Substitutions in a nanobody against fungal 60S ribosomal protein L12

The target is 60S ribosomal protein L12 from fungi.

Target sequence: MPPKMDPNEIKVIHLRATGGEVGASSALAPKIGPLGLSPKKVGEDIAKATGDWKGLRVTVKLTIQNRQAAVSVVPSASSLVIKALKEPPRDRKKEKNIKHTKSVPLDEIINIARTMRFKSMAKDLKGTVKEILGTAFSTGCQVDGRSPKDVSDDIESGEIEIPEE

Starting nanobody, numbered sequentially along the chain: EVKLVESGGGLVQPGGSLRLSCAASGSLSDFLEVGWYRQTPGKQRDLVADIEGEAFFEYGDSVKGRFTISRDNTKNTVYLQMNSLKPEDTAVYYCYGSDYDWEEYWGQGTQVTVSS

The two are predicted to dock like this:
């Protein structure tokens, strides 16, 4: 049976996915088959769109129109922090001695805060940075080799200055 | 084992309001994120609202501006305030949580029906 929908209608679906993995077609078929989409093709598109998030649980937004789906990743603070711990800034195999550090540079925390500003209720970037530090603390990660709480205290006291943007 | 229990669903007229509650048997601070999904028959659960920690919010496009997620850590309860309800909002609403080990927890669901 063809779908009942107006082909020009836009539908938005949010899904949980593990980054870089091709999801099971059987899990996708009930959701997207009636919309005229191939579960196999959509699963491959999700795996491709989430390649930078390998092994991380992320939310994927499917925007469906005219029997086509656009895939985008909805970032989360925790997944960005964990990605910063796992994603080597350089070729780790050539650098040798890759350490399983639980530390993220403060500059990276600030960049994550910029990325997450759209979801944050904080008044300014400084507030969002403190929210990301809370996330880092909850995940068990250090910042510049220190407790995220100590870093947050230094930001509040002015010992560490955060850019306005 | 942590359990999530929804309440507050029911029948409401278009334009009306409802407030859903989700009680957690453990501490909400143990969750990386909590939120609400909804499901109509024959379809998968779709995001309604999500809060990561206490500070980062996401809403489904069709509910943005009408629904508000909040949490009360002293009561270990997550709320969904639903205003300006439409017949299209009729669904089973599920409370959802994900912990820091990426384990997922789902409530039993509560039916919301928006009809004259």
């Amino acid at each position: 049976m063809p779908p009942k929908m107006d082909p020009n209608e836009i539908k938005v679906i949010h899904l949980r996915a593990t980054g870089g993995e091709v999801g099971a077609s059987s899990a996708l078929a009930p959701k997207i088959g009636p919309l005229g989409l191939s579960p196999k093709k959509v699963g491959e598109d999700i795996a491709k769109a989430t390649g930078d998030w390998k092994g991380l649980r992320v939310t994927v937004k499917l925007t469906i129109q005219n029997r086509q789906a656009a895939v985008s990743v909805v970032p989360s603070a925790s997944s960005l922090v964990i990605k910063a711990l796992k994603e080597p800034p350089r070729d780790r195999k050539k650098e040798k001695n890759i350490k399983h550090t639980k530390s993220v540079p403060l500059d990276e925390i600030i960049n994550i805060a910029r990325t997450m500003r759209f979801k944050s209720m904080a008044k300014d970037l400084k507030g969002t940075v403190k929210e990301i530090l809370g996330t880092a603390f909850s995940t068990g990660c250090q910042v510049d080799g220190r407790s995220p709480k100590d870093v947050s205290d230094d930001i509040e006291s002015g010992e560490i200055e955060i850019p306005e943007e | 084992e942590v359990k999530l229990v929804e309440s507050g669903g029911g029948l409401v007229q278009p334009g009306g309001s409802l407030r859903l509650s989700c009680a957690a048997s453990g501490s909400l601070s143990d969750f990386l994120e909590v939120g609400w999904y909804r499901q109509t028959p024959g379809k998968q659960r779709d995001l309604v609202a999500d809060i990561e920690g206490e500070a980062f919010f996401e809403y489904g496009d069709s509910v943005k501006g009408r629904f508000t997620i909040s949490r009360d850590n002293t009561k270990n309860t997550v709320y969904l305030q639903m205003n300006s309800l439409k017949p299209e909002d009729t669904a089973v609403y599920y409370c959802y949580g994900s912990d820091y080990d990426w384990e997922e927890y789902w409530g039993q669901g509560t039916q919301v029906t928006v009809s004259s």

All structures and binding outcomes here are computed predictions, and none has been measured.

The first mutant carries p.Phe56Asp in the binder's CDR2. The starting design, which serves as the parent, has no reliable placement on the target, so Phe56 has no assignable contacts. Carrying this substitution, the binder is predicted to bind worse than the parent. The mutant cannot be placed reliably either, which leaves the cost of trading an aromatic ring for a small acid unexplained.

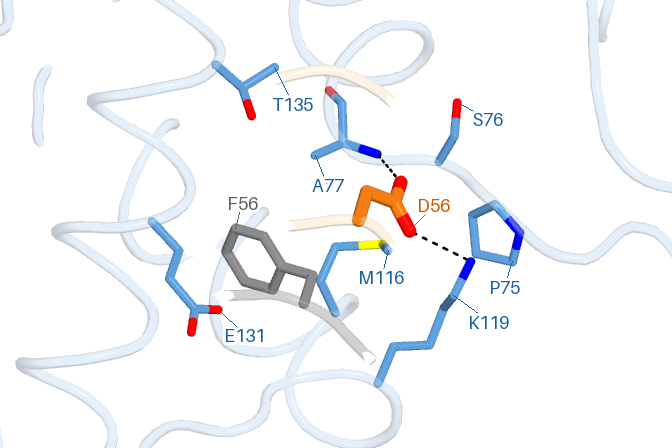
The p.Phe56Asp site, with the old side chain in gray, the new one in orange and target residues, including Ala77, Met116, Lys119 and Glu131, in blue. The close-ups each come from a single predicted structure, whose polar contacts are dashed; the description keeps to bonds found in a majority of the models.

Also in CDR2, p.Glu52Thr replaces an acid, whose partners are likewise undefined, with a shorter, neutral side chain. Predicted binding strength for this mutant seems lower than for the parent. Its position on the target remains uncertain, so no particular contact can be blamed.

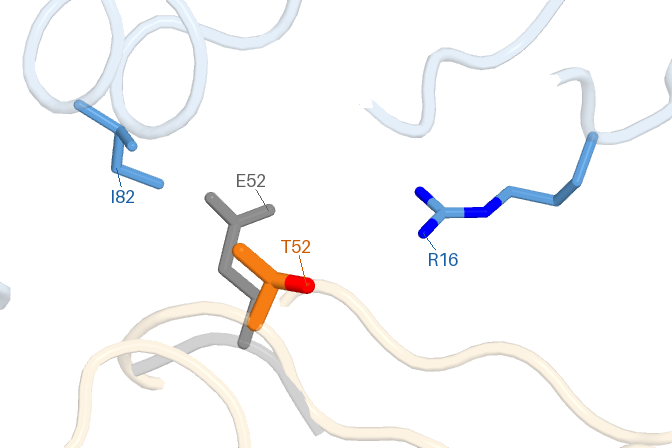
The p.Glu52Thr site with target Arg16 and Ile82, the parent overlaid on the mutant's pose.

In CDR3, p.Glu104Leu exchanges another acid with no established contacts for a hydrophobic side chain. Versus the parent, the mutant is probably the weaker binder in the model. No dependable binding mode emerges to show whether the lost charge is the cause.

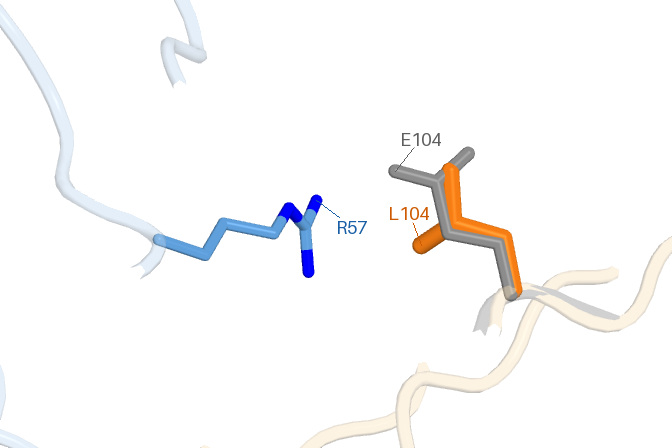
The p.Glu104Leu site with target Arg57, the parent overlaid on the mutant's pose.

The next mutant pairs p.Glu33Ile in CDR1 with p.Trp102Leu in CDR3, putting aliphatic side chains at two positions whose partners are unknown. Taken together, the substitutions appear to disfavor predicted binding. The complex is still poorly defined, and the two effects cannot be separated.

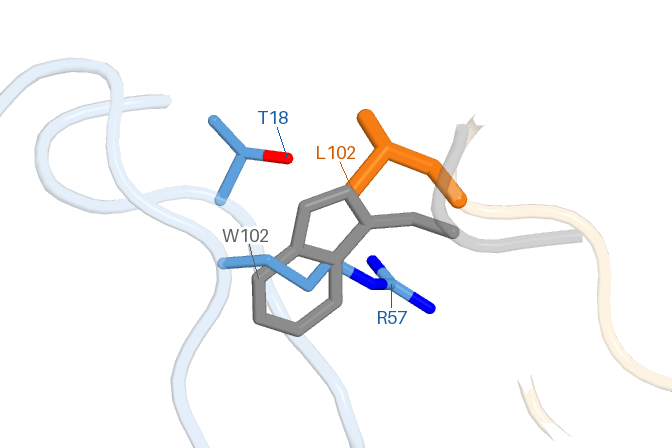
The p.Trp102Leu site with target Thr18 and Arg57, the parent overlaid on the mutant's pose.

With p.Glu104Tyr, the CDR3 glutamate, still without defined contacts, gives way to an aromatic ring bearing a hydroxyl. In this model, the substitution appears to leave the binder worse at binding the target. There is again no trustworthy placement, but the setbacks with both leucine and tyrosine suggest that position 104 prefers an acid. The starting design remains the parent.

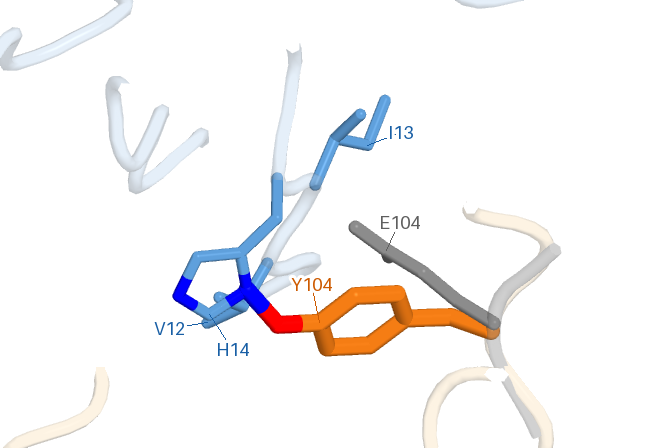
The p.Glu104Tyr site with target Val12, Ile13 and His14, the parent overlaid on the mutant's pose.

Two tryptophans enter CDR3 with p.Tyr96Trp and p.Asp99Trp, replacing residues that have no assignable partners. What the pair does, basically, is boost predicted binding. The binder now takes up a defined position, with its Trp96 against Arg16 on a target strand, while its Trp99 makes no consistent contact. A broad indole ring suits the flat, positive end of an arginine, but this mutant alone cannot show which substitution matters. Both are carried forward in the new parent.

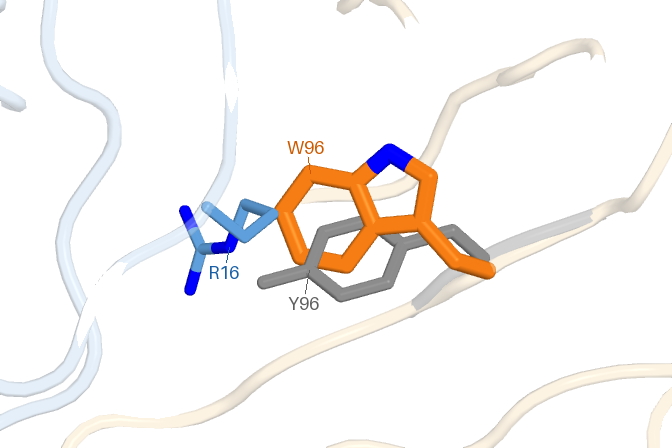
The p.Tyr96Trp site with target Arg16, the previous parent overlaid on the mutant's pose.

On that background, p.Glu52Met is combined with p.Tyr105Leu in CDR3. Binder Glu52 lies against target Ser76 and Ala77 and hydrogen bonds to the backbone of Ala77 and Ser78 and to the Ser78 side chain, whereas binder Tyr105 has no lasting contact. Carrying both substitutions, the binder is expected to bind far worse than the parent. It loses its defined placement. Target Ala77 and Ser78 begin a helix, where exposed backbone NH groups typically welcome a carboxylate. Methionine cannot supply one and is the likelier culprit, though it is not tested alone.

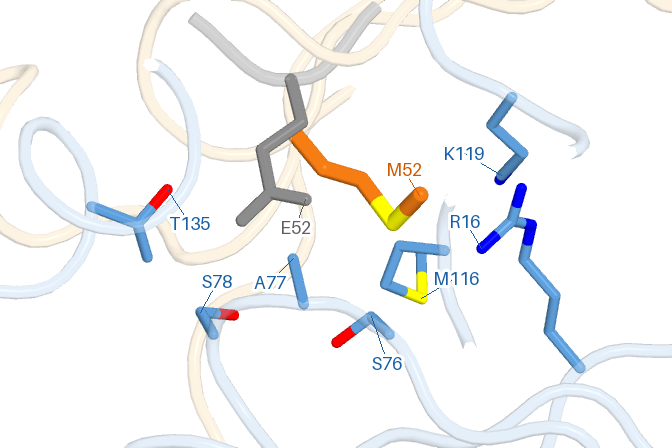
The p.Glu52Met site with target residues including Ser76, Ala77 and Ser78.

Two CDR2 acids change in p.Glu52Ser with p.Glu58Trp. Binder Glu52 holds the start of the target helix, and binder Glu58 hydrogen bonds to target His14 and rests against Lys119. Computed binding strength for this mutant seems far lower than for the parent. No reliable arrangement survives. Serine may be too short, as well as uncharged, to stand in for glutamate, although the bulky tryptophan could also contribute.

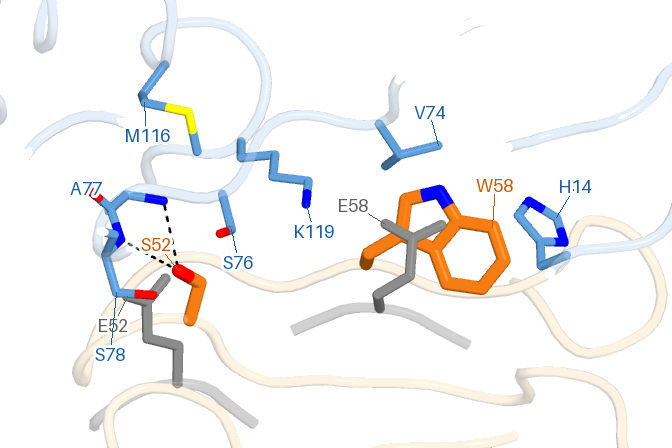
The p.Glu52Ser and p.Glu58Trp sites with target residues including His14, Ala77, Ser78 and Lys119.

In CDR1, p.Asp30Arg reverses the charge of a residue that forms a salt bridge with Lys96 in a target loop. Versus the parent, the mutant is predicted to be about as good a binder. Arg30 finds no steady partner, while elsewhere binder Asp46 gains contact with target Ile13, and binder Trp102 with target Ser78 and Ile82. Either the salt bridge is worth little or the new contacts offset its loss. The parent keeps Asp30.

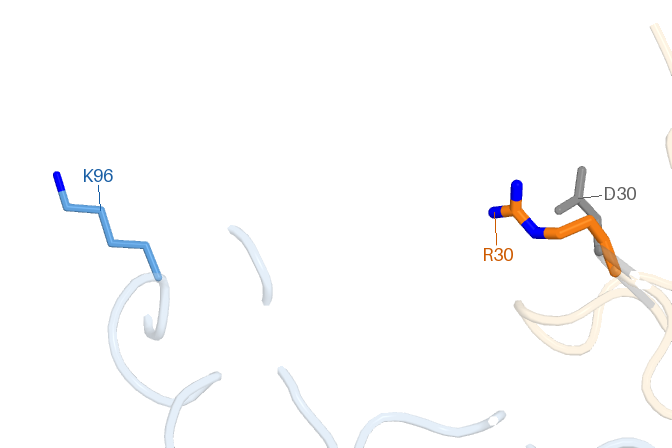
The p.Asp30Arg site with target Lys96.

The substitution p.Trp96Tyr restores the original CDR3 residue where tryptophan leans on target Arg16. Taken on its own, it appears to be binding-neutral in the prediction. Tyr96 only grazes the arginine, so close packing there seems dispensable. Because this mutant differs from the starting design only by p.Asp99Trp, the earlier gain probably comes from position 99, although the contacts do not explain how. The parent retains both tryptophans.

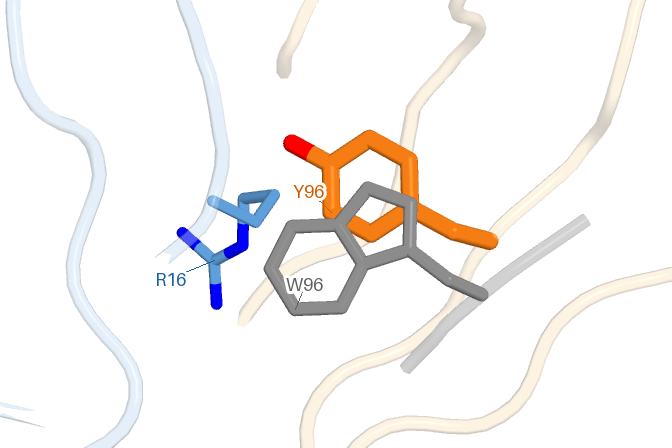
The p.Trp96Tyr site with target Arg16.

Another mutant joins p.Phe57Tyr in CDR2 to p.Tyr105Asn in CDR3. Binder Phe57 sits against target Met121, and Tyr105 has no regular partner. In this model, the pair appears to leave the binder no better or worse at binding the target. Tyr57 keeps the Met121 contact and shows a main-chain hydrogen bond to the backbone of target Lys119. The retained ring plausibly does the same job as before, and position 105 seems to contribute little. Neither substitution is kept.

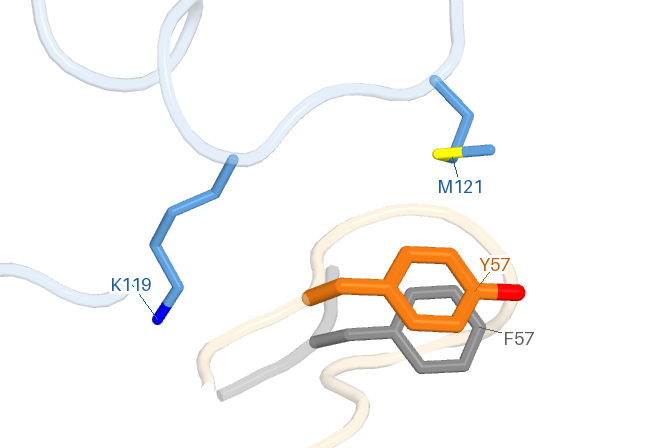
The p.Phe57Tyr site with target Lys119 and Met121.

Within CDR2, p.Glu52Leu comes with p.Tyr59Trp. Binder Glu52 engages target Ser76 through Ser78, while binder Tyr59 just brushes target His14. What these substitutions do is sharply reduce modelled binding. The binder no longer settles into a clear position. Leucine's side chain cannot accept hydrogen bonds from the target helix, which is a plausible cause, but an effect of the larger ring at position 59 cannot be excluded.

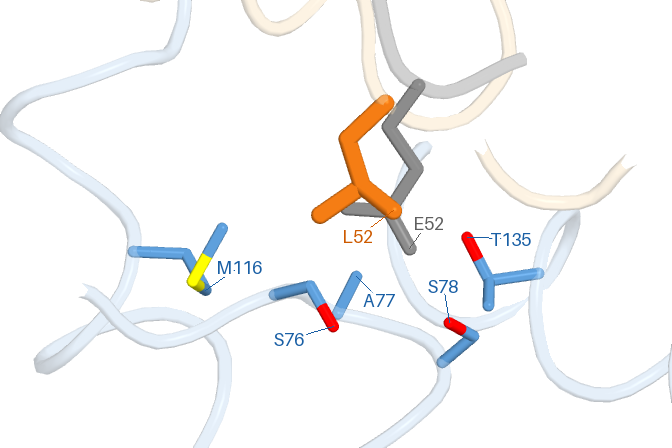
The p.Glu52Leu site with target residues including Ser76, Ala77 and Ser78, the mutant overlaid on the parent's pose.

The single substitution p.Glu58Tyr changes the CDR2 acid that hydrogen bonds to target His14 and touches Lys119. Carrying it, the binder is predicted to bind far better than the parent. Tyr58 preserves both interactions and adds packing against target His14, Val74 and Phe118. This patch, formed by strand and helix residues, mixes polar and nonpolar surfaces. Tyrosine probably suits it by covering the nonpolar part while still offering a hydrogen bond. This mutant becomes the parent.

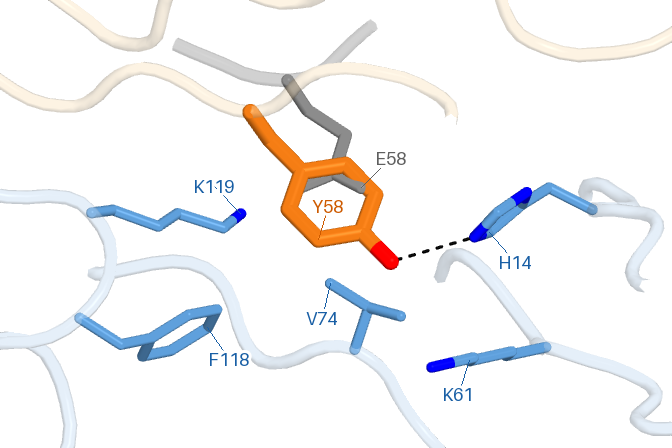
The p.Glu58Tyr site with target His14, Lys61, Val74, Phe118 and Lys119.

In CDR3, p.Glu104Asp shortens an acid that now forms salt bridges with target Arg16 and Arg57 and lies along Arg57. Predicted binding strength for this mutant seems higher than for the parent. Asp104 keeps those interactions, and others appear nearby. Binder Ser98 hydrogen bonds to target Arg16, binder Trp106 packs against the same arginine, and the backbone of binder Asp101 bonds to that of target Arg57. The shorter acid may let the loop sit closer while preserving the charge that leucine and tyrosine lack. The substitution joins the parent.

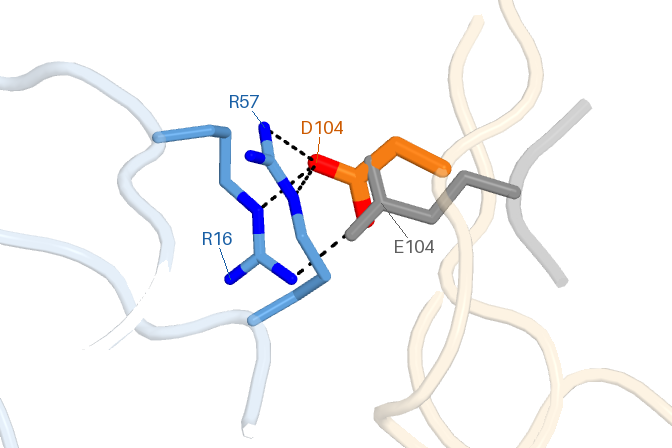
The p.Glu104Asp site with target Arg16 and Arg57.

The combination of p.Glu52Tyr and p.Asp104Asn alters both the acid at the start of the target helix and the acid paired with target Arg16 and Arg57. Versus the parent, this mutant is computed to be much the weaker binder. It docks differently, with binder Tyr52 against target Val74, Pro75 and Phe118, and binder Asn104 touching target Val12 and hydrogen bonding to its backbone. Removing both charges probably releases the anchors of the parent's arrangement, though the share of each is unresolved.

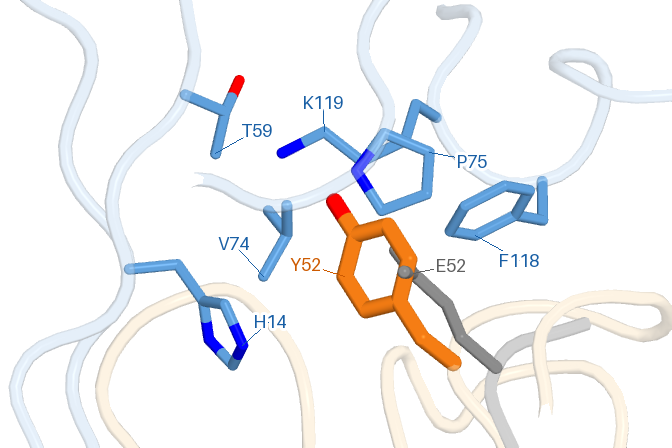
The p.Glu52Tyr site with target residues including Val74, Pro75 and Phe118, the parent overlaid on the mutant's pose.

Adjacent CDR2 rings change in p.Phe56Tyr with p.Phe57Gln. Binder Phe56 nestles among target Ala77, Met116, Lys119, Ser120, Glu131 and Ile132. Binder Phe57 contacts target Met121 and, in this parent, makes the backbone hydrogen bond with Lys119. Taken together, the substitutions appear to disfavor binding in the model. Tyr56 gains a hydrogen bond to Glu131 but loses Ile132, and Gln57 gives up both Met121 and the backbone bond, only skimming Lys119. Elsewhere, binder Glu33 meets target Ser76 and binder Gln44 leaves target Ile13. Lost hydrophobic packing may outweigh the added polar bond, but neither substitution is isolated, and neither is kept.

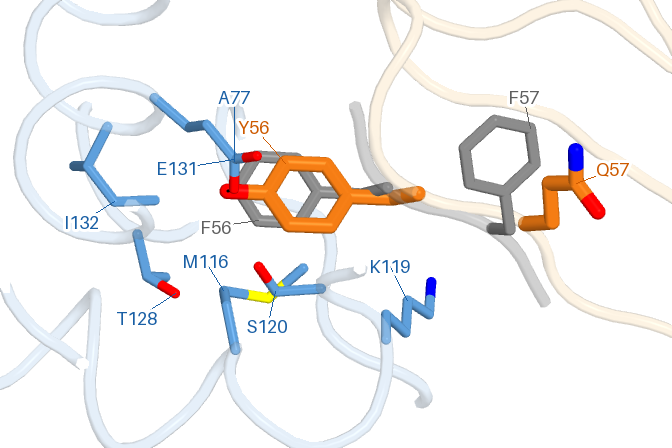
The p.Phe56Tyr and p.Phe57Gln sites with target residues including Met116, Lys119, Glu131 and Ile132.

With p.Tyr58Gln, a flexible amide replaces the CDR2 ring that hydrogen bonds to target His14 and lies against His14, Val74, Phe118 and Lys119. In this model, the substitution appears to leave the binder worse at binding the target. Gln58 hydrogen bonds to both His14 and Lys119 but packs only against Lys119. Since glutamate and glutamine each bond to His14 and each trail tyrosine, the advantage most likely lies in the ring's packing.

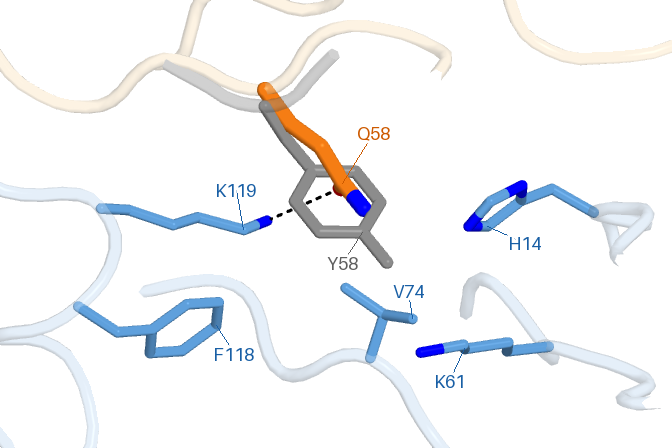
The p.Tyr58Gln site with target His14, Lys61, Val74, Phe118 and Lys119.

Made alone, p.Glu52Tyr replaces the glutamate held against target Ser76, Ala77 and Ser78 and leaves binder Asp104 in place. What it does, basically, is cut predicted binding severely. The binder has no dependable placement, so changing position 52 is enough to upset the modelled interface. Together with the threonine, methionine, serine and leucine mutants, this supports the inference that the start of the target helix needs a carboxylate.

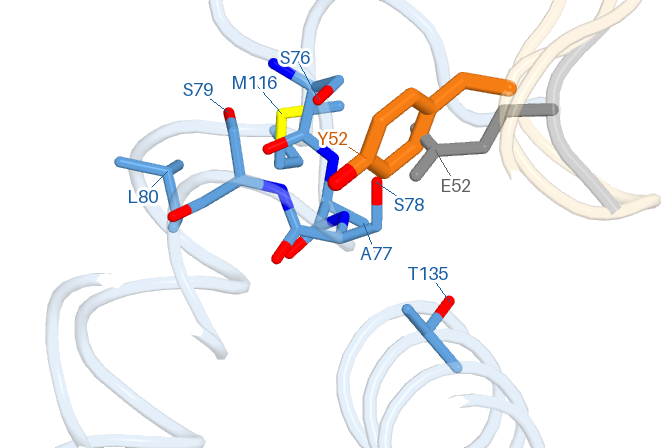
The p.Glu52Tyr site with target residues including Ser76, Ala77, Ser78 and Ser79, the mutant overlaid on the parent's pose.

The best design overall carries p.Glu58Tyr, p.Tyr96Trp, p.Asp99Trp and p.Glu104Asp. It is predicted to bind far better than the starting design, and its interface is modelled with confidence.

Final sequence: EVKLVESGGGLVQPGGSLRLSCAASGSLSDFLEVGWYRQTPGKQRDLVADIEGEAFFYYGDSVKGRFTISRDNTKNTVYLQMNSLKPEDTAVYYCWGSWYDWEDYWGQGTQVTVSS

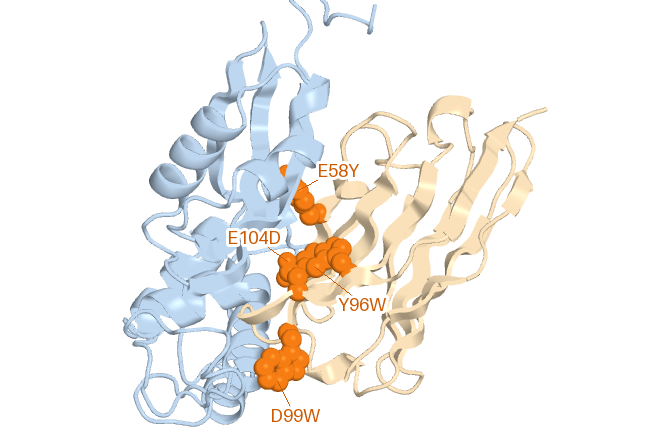
The whole final complex, with the target in pale blue, the binder in pale orange and the side chains that differ from the start as orange spheres.

Against this target, the predictions favor a CDR2 that combines an acid with aromatic packing. Binder Glu52 meets the helix beginning at target Ala77 and Ser78, and binder Phe56 fills the site around target Met116 and Ile132. A ring at binder position 57, phenylalanine or tyrosine, covers target Met121, while binder Tyr58 both bonds to target His14 and packs against Val74 and Phe118.

In CDR3, the predictions favor an acid at position 104, preferably aspartate, facing target Arg16 and Arg57. They also prefer tryptophan to aspartate at position 99, which touches target Lys96 in the final complex. Binder position 96 accepts tyrosine or tryptophan, and positions 30 and 105 appear tolerant. The changes to avoid, on these predictions, are neutral side chains at binder positions 52 and 104, and trading the CDR2 rings for smaller polar residues, even where these add a hydrogen bond.